Designing an antibody against a phosphopantetheine-binding protein

The most distinctive residue at this site is the serine of an Asp-Ser-Leu motif, where carrier proteins typically receive their phosphopantetheine arm. The target is a phosphopantetheine-binding protein from Pseudomonadota, possibly a single domain of it, and the binder is an antibody Fv. All structures here are modeled, so every effect on binding is a prediction rather than a measurement.

Target sequence: MNTELAQILGDILSVDRPLDGSESLSILGLDSLSVIRLVVKIEEDLHIRFPEEALQASTFLTVDSLSAVVSDLVKDAGI

Starting design: VH: QVHLVQSGAEVKEPGSSVTVSCKASGGDFRDYIYSWVRQAPGQGLEWMGGIALLLGRATSAQRFQGRVTFTADESTTTVYMDLSSLRSDDTAVYYCARNDYGATGSGGSFGLPTSVSWGQGTLVTVSS VL: EIVMTQSPATLSLSSGERATLSCRASRSILNALAWYQQKPGQAPRLLIYDASNRATGFSARFAGSGSGTEFTLTISSLQSEDSAIYYCQQLYSIIRHTFGQGTKVEIK

The predicted pose of the binder on its target:
Amino acid sequence: MNTELAQILGDILSVDRPLDGSESLSILGLDSLSVIRLVVKIEEDLHIRFPEEALQASTFLTVDSLSAVVSDLVKDAGI
Amino acid sequence: QVHLVQSGAEVKEPGSSVTVSCKASGGDFRDYIYSWVRQAPGQGLEWMGGIALLLGRATSAQRFQGRVTFTADESTTTVYMDLSSLRSDDTAVYYCARNDYGATGSGGSFGLPTSVSWGQGTLVTVSS
Amino acid sequence: EIVMTQSPATLSLSSGERATLSCRASRSILNALAWYQQKPGQAPRLLIYDASNRATGFSARFAGSGSGTEFTLTISSLQSEDSAIYYCQQLYSIIRHTFGQGTKVEIK
């Protein structure tokens, strides 16, 4: 998992421990408000933009599902 | 705790435009997604689109693309819907709505709201 | 592009009967489904969130179930105050929150 993404998740979710990839983001406390803040922080800190089709529930199911989408977006944005 | 107050009823000519305002109070204005939903007489609810202020993004239903614009003014905590090229079948009650987190849901699914706040509705009548 | 289809269009039942309303999504929306009740001249009221969680102020007679593409709203003992139009809505998209066409429930 991207180190910056791990920090962002810890900050947004108020978790100060390593996150397991299979952990549910909603059980960790992600809600409609915090998902918006999470997206903004990811776009700002990682210099990427979520396409609209990625702004959906399946992206934010688990740490792994988010990490995979973010990894693809970072790869597509940078050389 | 959330209060959405919409602008008053309007009567419009075909081919003109209308702006409906929705003033929000309660909570941090930028933190929410505001939706616009209309209902023609005797018809169902139709999602027109929405705006996510923090993301700087607005999305409209395909049938309204090119005719509808969603904007916001932070200084007045007001969201707006502008609909152009009005036709008689645009006669409807127009609602603004905001998803609200009221009580925290214990079921833990993807951050869905536990309540929704609705404006009182704005009747827009387009003369035939 | 998620289309929500409700059936039946109208459900006409006697007081005390069990009402079953169906909502189908054109693709999986997980459990990201809400049900609304709307009475004449009123704004809609949120009835069910997350497919199965009942909103504050609604009787235990209302139950939501389903996931993926198939969802059901059940009213276990229909009362006269339950006469209304019921809408399902997907919230699978963060911004796009489309509705079904509605099911009108009426008491004979």
């Amino acid at each position: 998992m991207n180190t910056e993404l791990a920090q962002i998740l810890g900050d947004i979710l108020s978790v100060d421990r390593p996150l397991d990839g299979s952990e549910s983001l909603s059980i960790l406390g992600l809600d409609s408000l915090s998902v918006i803040r999470l997206v903004v922080k990811i776009e700002e800190d990682l210099h990427i933009r979520f396409p609209e089709e990625a702004l959906q529930a399946s992206t934010f199911l688990t740490v792994d599902s988010l990490s995979a989408v973010v990894s693809d977006l970072v790869k597509d944005a940078g050389i | 705790q959330v209060h959405l107050v919409q602008s008053g009823a309007e009567v419009k000519e075909p081919g003109s435009s209308v702006t409906v305002s929705c003033k929000a109070s309660g909570g941090d204005f930028r933190d929410y997604i505001y939706s616009w939903v209309r209902q023609a007489p005797g018809q169902g609810l139709e999602w027109m689109g929405g705006i996510a202020l923090l993301l700087g993004r607005a999305t409209s239903a395909q049938r309204f693309q090119g005719r509808v614009t969603f904007t916001a003014d932070e200084s007045t905590t007001t969201v707006y819907m502008d609909l152009s090229s009005l036709r008689s079948d645009d006669t409807a009650v127009y609602y603004c709505a905001r998803n609200d987190y009221g009580a925290t849901g214990s079921g833990g699914s993807f951050g869905l709201p536990t309540s929704v706040s609705w404006g009182q509705g704005t009747l827009v009548t387009v003369s035939s | 592009e998620i289309v929500m289809t409700q059936s039946p269009a109208t459900l006409s039942l006697s007081s005390g009967e069990r009402a079953t309303l169906s909502c189908r999504a054109s693709r999986s929306i997980l459990n990201a489904l809400a049900w609304y009740q709307q009475k004449p001249g009123q704004a809609p009221r949120l009835l069910i969130y997350d497919a199965s969680n009942r909103a504050t102020g609604f009787s235990a007679r209302f139950a939501g179930s389903g996931s993926g593409t198939e969802f059901t709203l059940t009213i276990s003992s229909l009362q006269s105050e339950d006469s209304a139009i019921y809408y399902c809505q997907q919230l699978y998209s963060i911004i796009r929150h489309t509705f079904g066409q509605g099911t009108k429930v009426e008491i004979k």

Numbering runs sequentially along each chain and follows no antibody scheme. Binder residues are marked heavy or light. Each step tests a mutation against the working design, the best one so far, which changes only when a variant outperforms it.

With glycine in place of heavy Pro113, in CDR-H3, is the predicted binder stronger or weaker?

Result: Neither; it is about equivalent. Neither residue holds a contact with the target. Heavy Phe110 newly meets target Ser26 and Leu30, perhaps because the loop loosens, but to no net benefit.

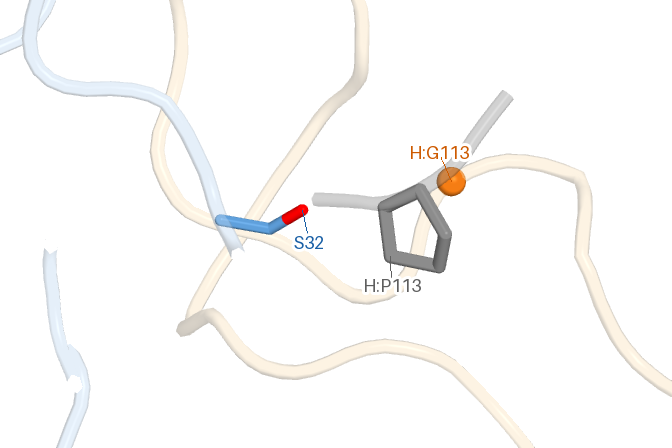
Glycine in place of heavy Pro113 near target Ser32, with the old side chain gray, the new one orange and target residues blue. The close-ups each come from a single predicted structure, whose polar contacts are dashed; the discussion ignores those that don't recur across predictions.

How would you describe the predicted impact of serine in place of heavy Leu55, in CDR-H2?

Result: Negative, most likely. Leucine rests against target Ile36 and Val39, whereas serine only grazes Ile36 and Val40. A small polar group probably covers this greasy helix face poorly, and a new contact between light Ile94 and target Gln56 does not compensate.

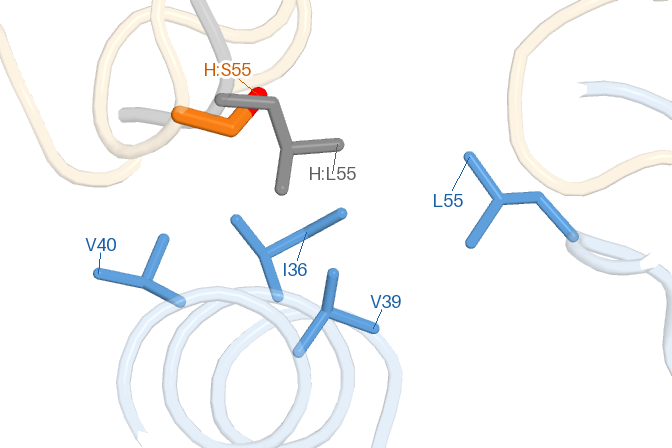
Serine in place of heavy Leu55, with target Ile36, Val39, Val40 and Leu55.

Is phenylalanine in place of heavy Gly108, in CDR-H3, expected to gain or lose affinity?

Result: Likely neither. Glycine just brushes target Ser26, while the new ring reaches target Phe60, and the heavy Leu112 backbone gains a hydrogen bond to target Ser32. The contacts do not explain why these additions bring no benefit.

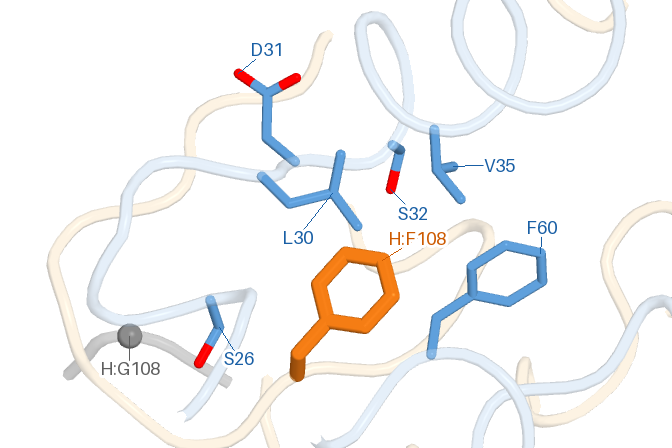
Phenylalanine in place of heavy Gly108, the old binder laid onto the new pose, with target Ser26, Leu30, Asp31, Ser32, Val35 and Phe60.

Glutamate in place of light Ile94, in CDR-L3: keep or toss?

Result: Toss; predicted binding worsens. Both residues lie against target Leu55 and share a backbone hydrogen bond with it, and light Ile95 now touches target Glu52. Since the contacts survive, the likely cost is a negative charge in nonpolar surroundings.

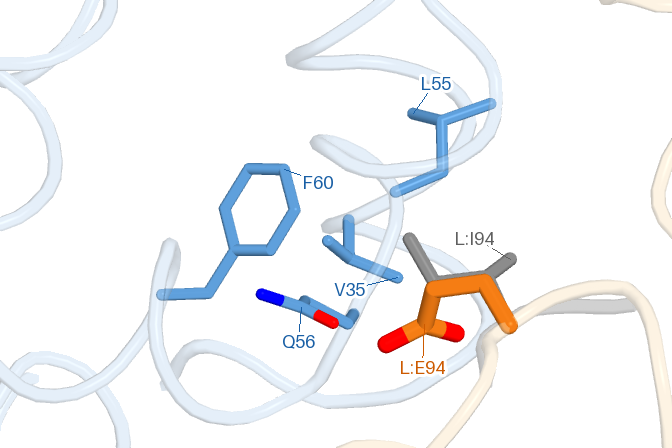
Glutamate in place of light Ile94, with target Val35, Leu55, Gln56 and Phe60.

Does phenylalanine in place of heavy Leu112, in CDR-H3, make a stronger or weaker binder?

Result: Neither; the two are predicted to bind alike. Leucine skims target Ser32, and phenylalanine settles against target Ala57 instead, a contact that seems to add little.

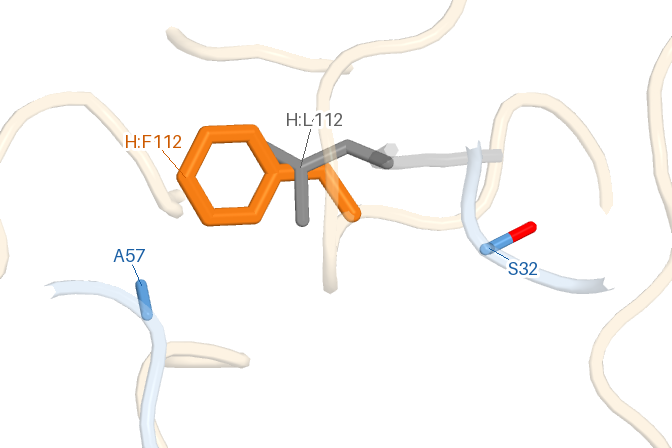
Phenylalanine in place of heavy Leu112, with target Ser32 and Ala57.

What is the expected impact of phenylalanine in place of heavy Tyr32, in CDR-H1?

Result: Negligible, most likely. Neither ring engages the target consistently, so removing the hydroxyl costs no interaction.

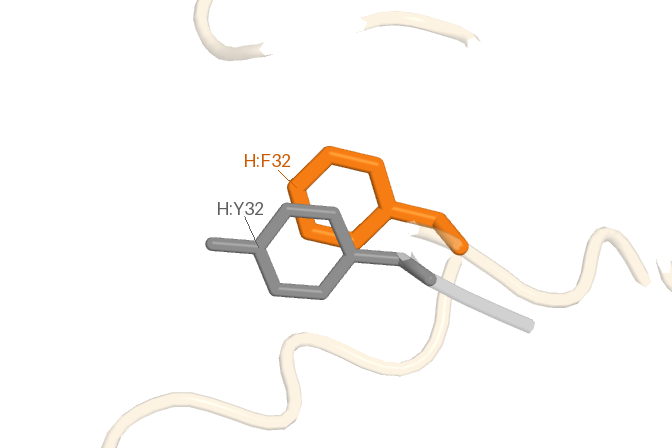
Phenylalanine in place of heavy Tyr32, with no target residue close enough to draw.

Would histidine in place of light Arg27, in CDR-L1, gain or lose affinity?

Result: Likely neither; predicted affinity holds. Arginine makes only a glancing contact with target Gln56, and the shorter histidine lets it go, apparently with little at stake.

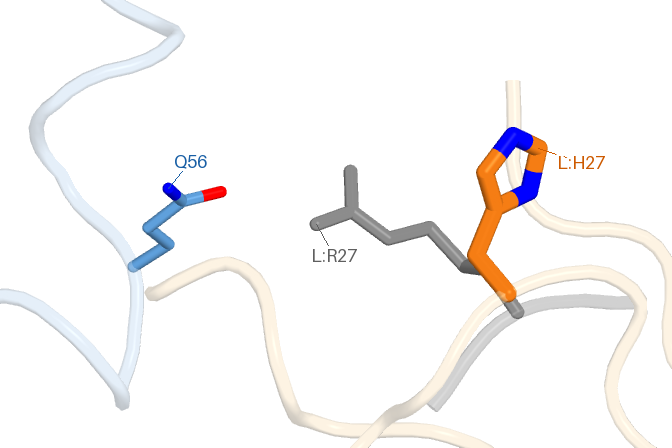
Histidine in place of light Arg27, with target Gln56.

Valine in place of light Ile94, in CDR-L3: keep or toss?

Result: Either, as modeled binding is unaffected, so isoleucine stays. Valine preserves both the packing and the backbone hydrogen bond with target Leu55. Its tolerance suggests that glutamate's trouble is its charge.

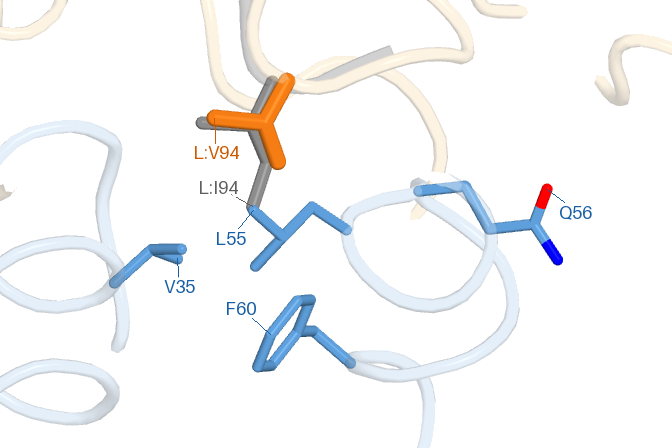
Valine in place of light Ile94, with target Val35, Leu55, Gln56 and Phe60.

With glutamate in place of light Ser93, in CDR-L3, is the binder stronger or weaker?

Result: Neither; it is computed to bind equivalently. Both residues only brush target Leu55 and Gln56, though light Arg27 gains a hydrogen bond to Gln56. A charge is probably easier to accept here than at the more closely packed position 94.

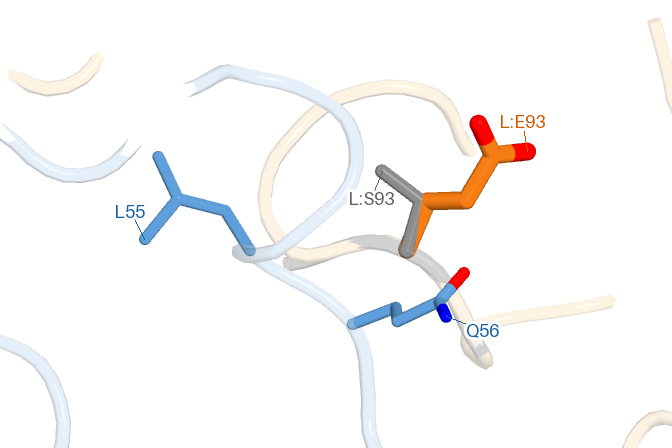
Glutamate in place of light Ser93, with target Leu55 and Gln56.

How would you describe the predicted impact of lysine in place of light Tyr92, in CDR-L3?

Result: Strongly negative, most likely. Tyrosine lies across target Gln56, Ala57 and Ser58, hydrogen bonding to Ser58 and, backbone to backbone, to Ala57. Lysine touches and hydrogen bonds to Gln56 alone, and light Leu30 loses target Leu61. A flexible, charged chain seems unable to replace the broad ring that seats this loop.

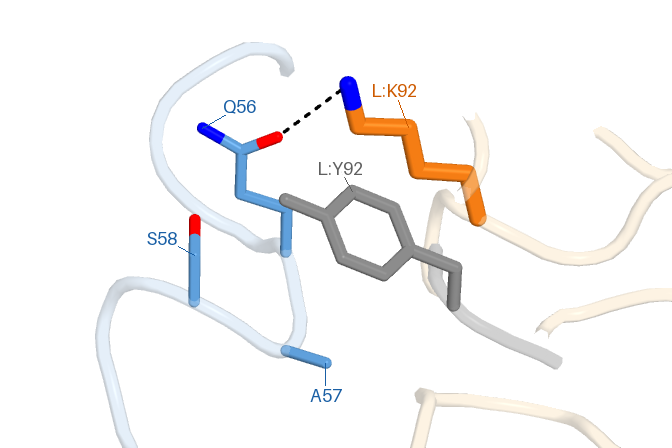
Lysine in place of light Tyr92, with target Gln56, Ala57 and Ser58.

Is tyrosine in place of heavy Arg57, in CDR-H2, expected to gain or lose affinity?

Result: Likely neither. Arginine forms a salt bridge with target Glu43, hydrogen bonds to the target Phe50 backbone, and touches target Arg49 and Leu55. Tyrosine retains only Leu55, and light Leu30 loses target Leu61. Relief of the repulsion from Arg49 may offset these losses.

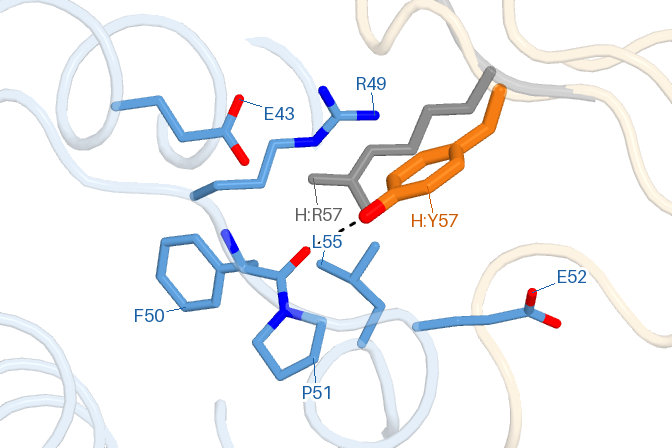
Tyrosine in place of heavy Arg57, with target Glu43, Arg49, Phe50, Pro51, Glu52 and Leu55.

Lysine in place of heavy Asp31, in CDR-H1: keep or toss?

Result: Either; predicted binding is unaffected, and aspartate stays. Reversing the charge breaks the salt bridge to target Arg37 but preserves contact with target Leu33. Water competes for surface charges, which may make this bridge worth little.

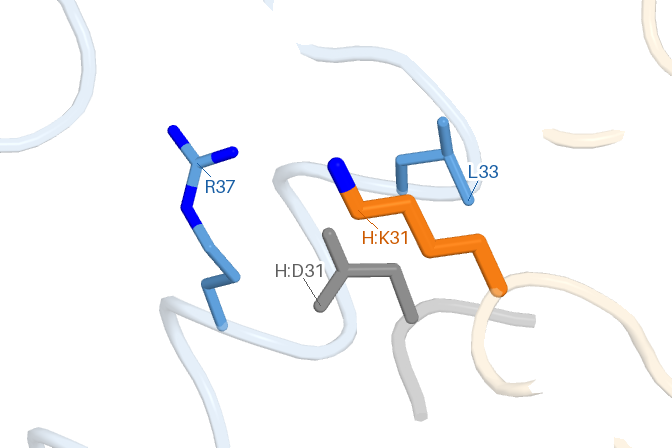
Lysine in place of heavy Asp31, with target Leu33 and Arg37.

Does valine in place of heavy Tyr101, in CDR-H3, make a stronger or weaker binder?

Result: A stronger one, by prediction, and it becomes the working design. Tyrosine touches target Ser32 and Leu33. Valine keeps only Leu33, which heavy Tyr32 now also meets. The compact side chain may let both heavy loops close around that leucine.

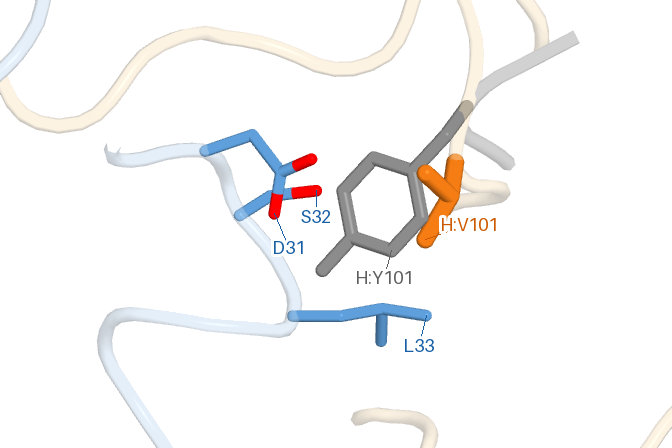
Valine in place of heavy Tyr101, with target Asp31, Ser32 and Leu33.

What is the predicted impact of leucine in place of light Ile95, in CDR-L3?

Result: Positive, most likely, so it joins heavy Val101 in the working design. Isoleucine has no lasting contact, but leucine, branching farther from the backbone, reaches target Leu55. This nonpolar fit seems to outweigh the losses: heavy Asp31 gives up its bridge to target Arg37, heavy Arg57 leaves target Leu55, and light Leu30 leaves target Leu61.

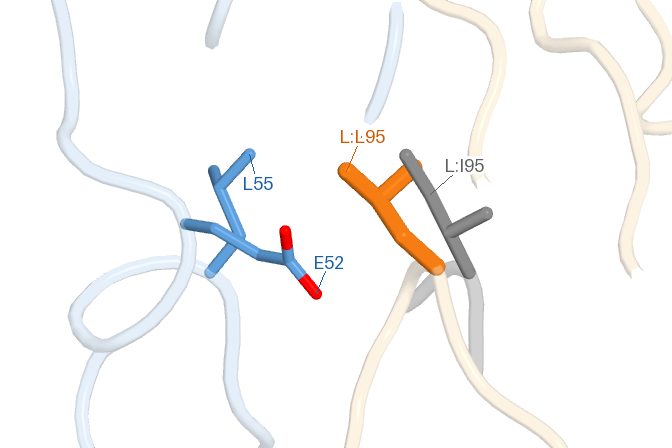
Leucine in place of light Ile95, with target Glu52 and Leu55.

Is glutamate in place of light Leu30, in CDR-L1, expected to gain or lose affinity?

Result: Likely to lose it. Leucine covers target Ala57 and Ser58, while glutamate shifts to Ser58 and Leu61. Heavy Phe110 gains contact with target Ser32, and heavy Gly111 a backbone hydrogen bond with target Leu30, but an unpaired charge against nonpolar surface probably costs more.

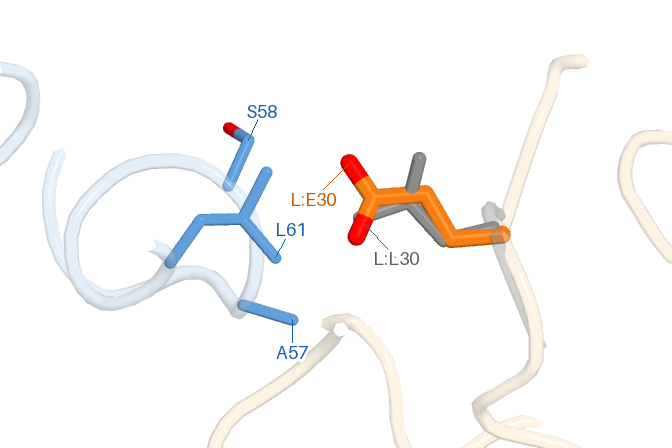
Glutamate in place of light Leu30, with target Ala57, Ser58 and Leu61.

Histidine in place of light Ile94, in CDR-L3: keep or toss?

Result: Either; modeled binding is unaffected, so isoleucine remains. Histidine keeps the backbone bond to target Leu55 and contact with Leu55 and Phe60, adding Val35 and Gln56. Heavy Phe110 gains target Leu61, but heavy Ser109 loses its hydrogen bond to target Ser26, and light Leu30 loses target Ala57. The changes appear to balance, and histidine, unlike glutamate, can stay neutral.

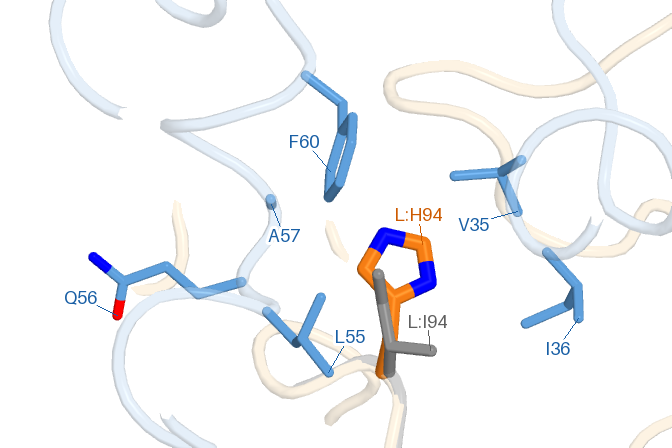
Histidine in place of light Ile94, with target Val35, Ile36, Leu55, Gln56, Ala57 and Phe60.

The best design overall carries valine in place of heavy Tyr101 and leucine in place of light Ile95. It is predicted to bind far better than the starting design, with a confidently modeled interface.

Final design: VH: QVHLVQSGAEVKEPGSSVTVSCKASGGDFRDYIYSWVRQAPGQGLEWMGGIALLLGRATSAQRFQGRVTFTADESTTTVYMDLSSLRSDDTAVYYCARNDVGATGSGGSFGLPTSVSWGQGTLVTVSS VL: EIVMTQSPATLSLSSGERATLSCRASRSILNALAWYQQKPGQAPRLLIYDASNRATGFSARFAGSGSGTEFTLTISSLQSEDSAIYYCQQLYSILRHTFGQGTKVEIK

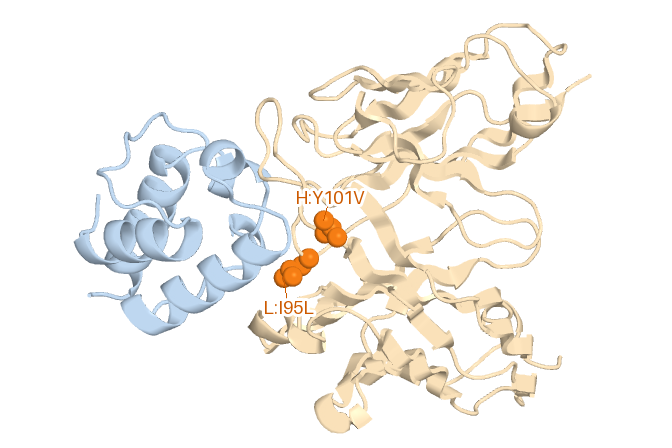
The final complex, target pale blue and binder pale orange, with side chains that differ from the start as orange spheres.

The predictions favor nonpolar cover on two target patches. Along target Leu33, Ile36, Val39 and Val40, they favor leucine at heavy 55 and a compact valine at heavy 101. From target Leu55 to Phe60, they favor tyrosine at light 92, leucines at light 30 and 95, and an uncharged residue at light 94, with the CDR-L3 backbone bonded to target Leu55 and Ala57. Heavy Ile33, Leu54 and Phe110 add packing and light Arg96 pairs with target Glu52, though their importance is untested.

The salt bridges to target Arg37 and Glu43 look dispensable, and extra rings at heavy 108 or 112 bring no predicted gain. The models argue against serine at heavy 55, glutamate at light 30 or 94 and, above all, lysine at light 92.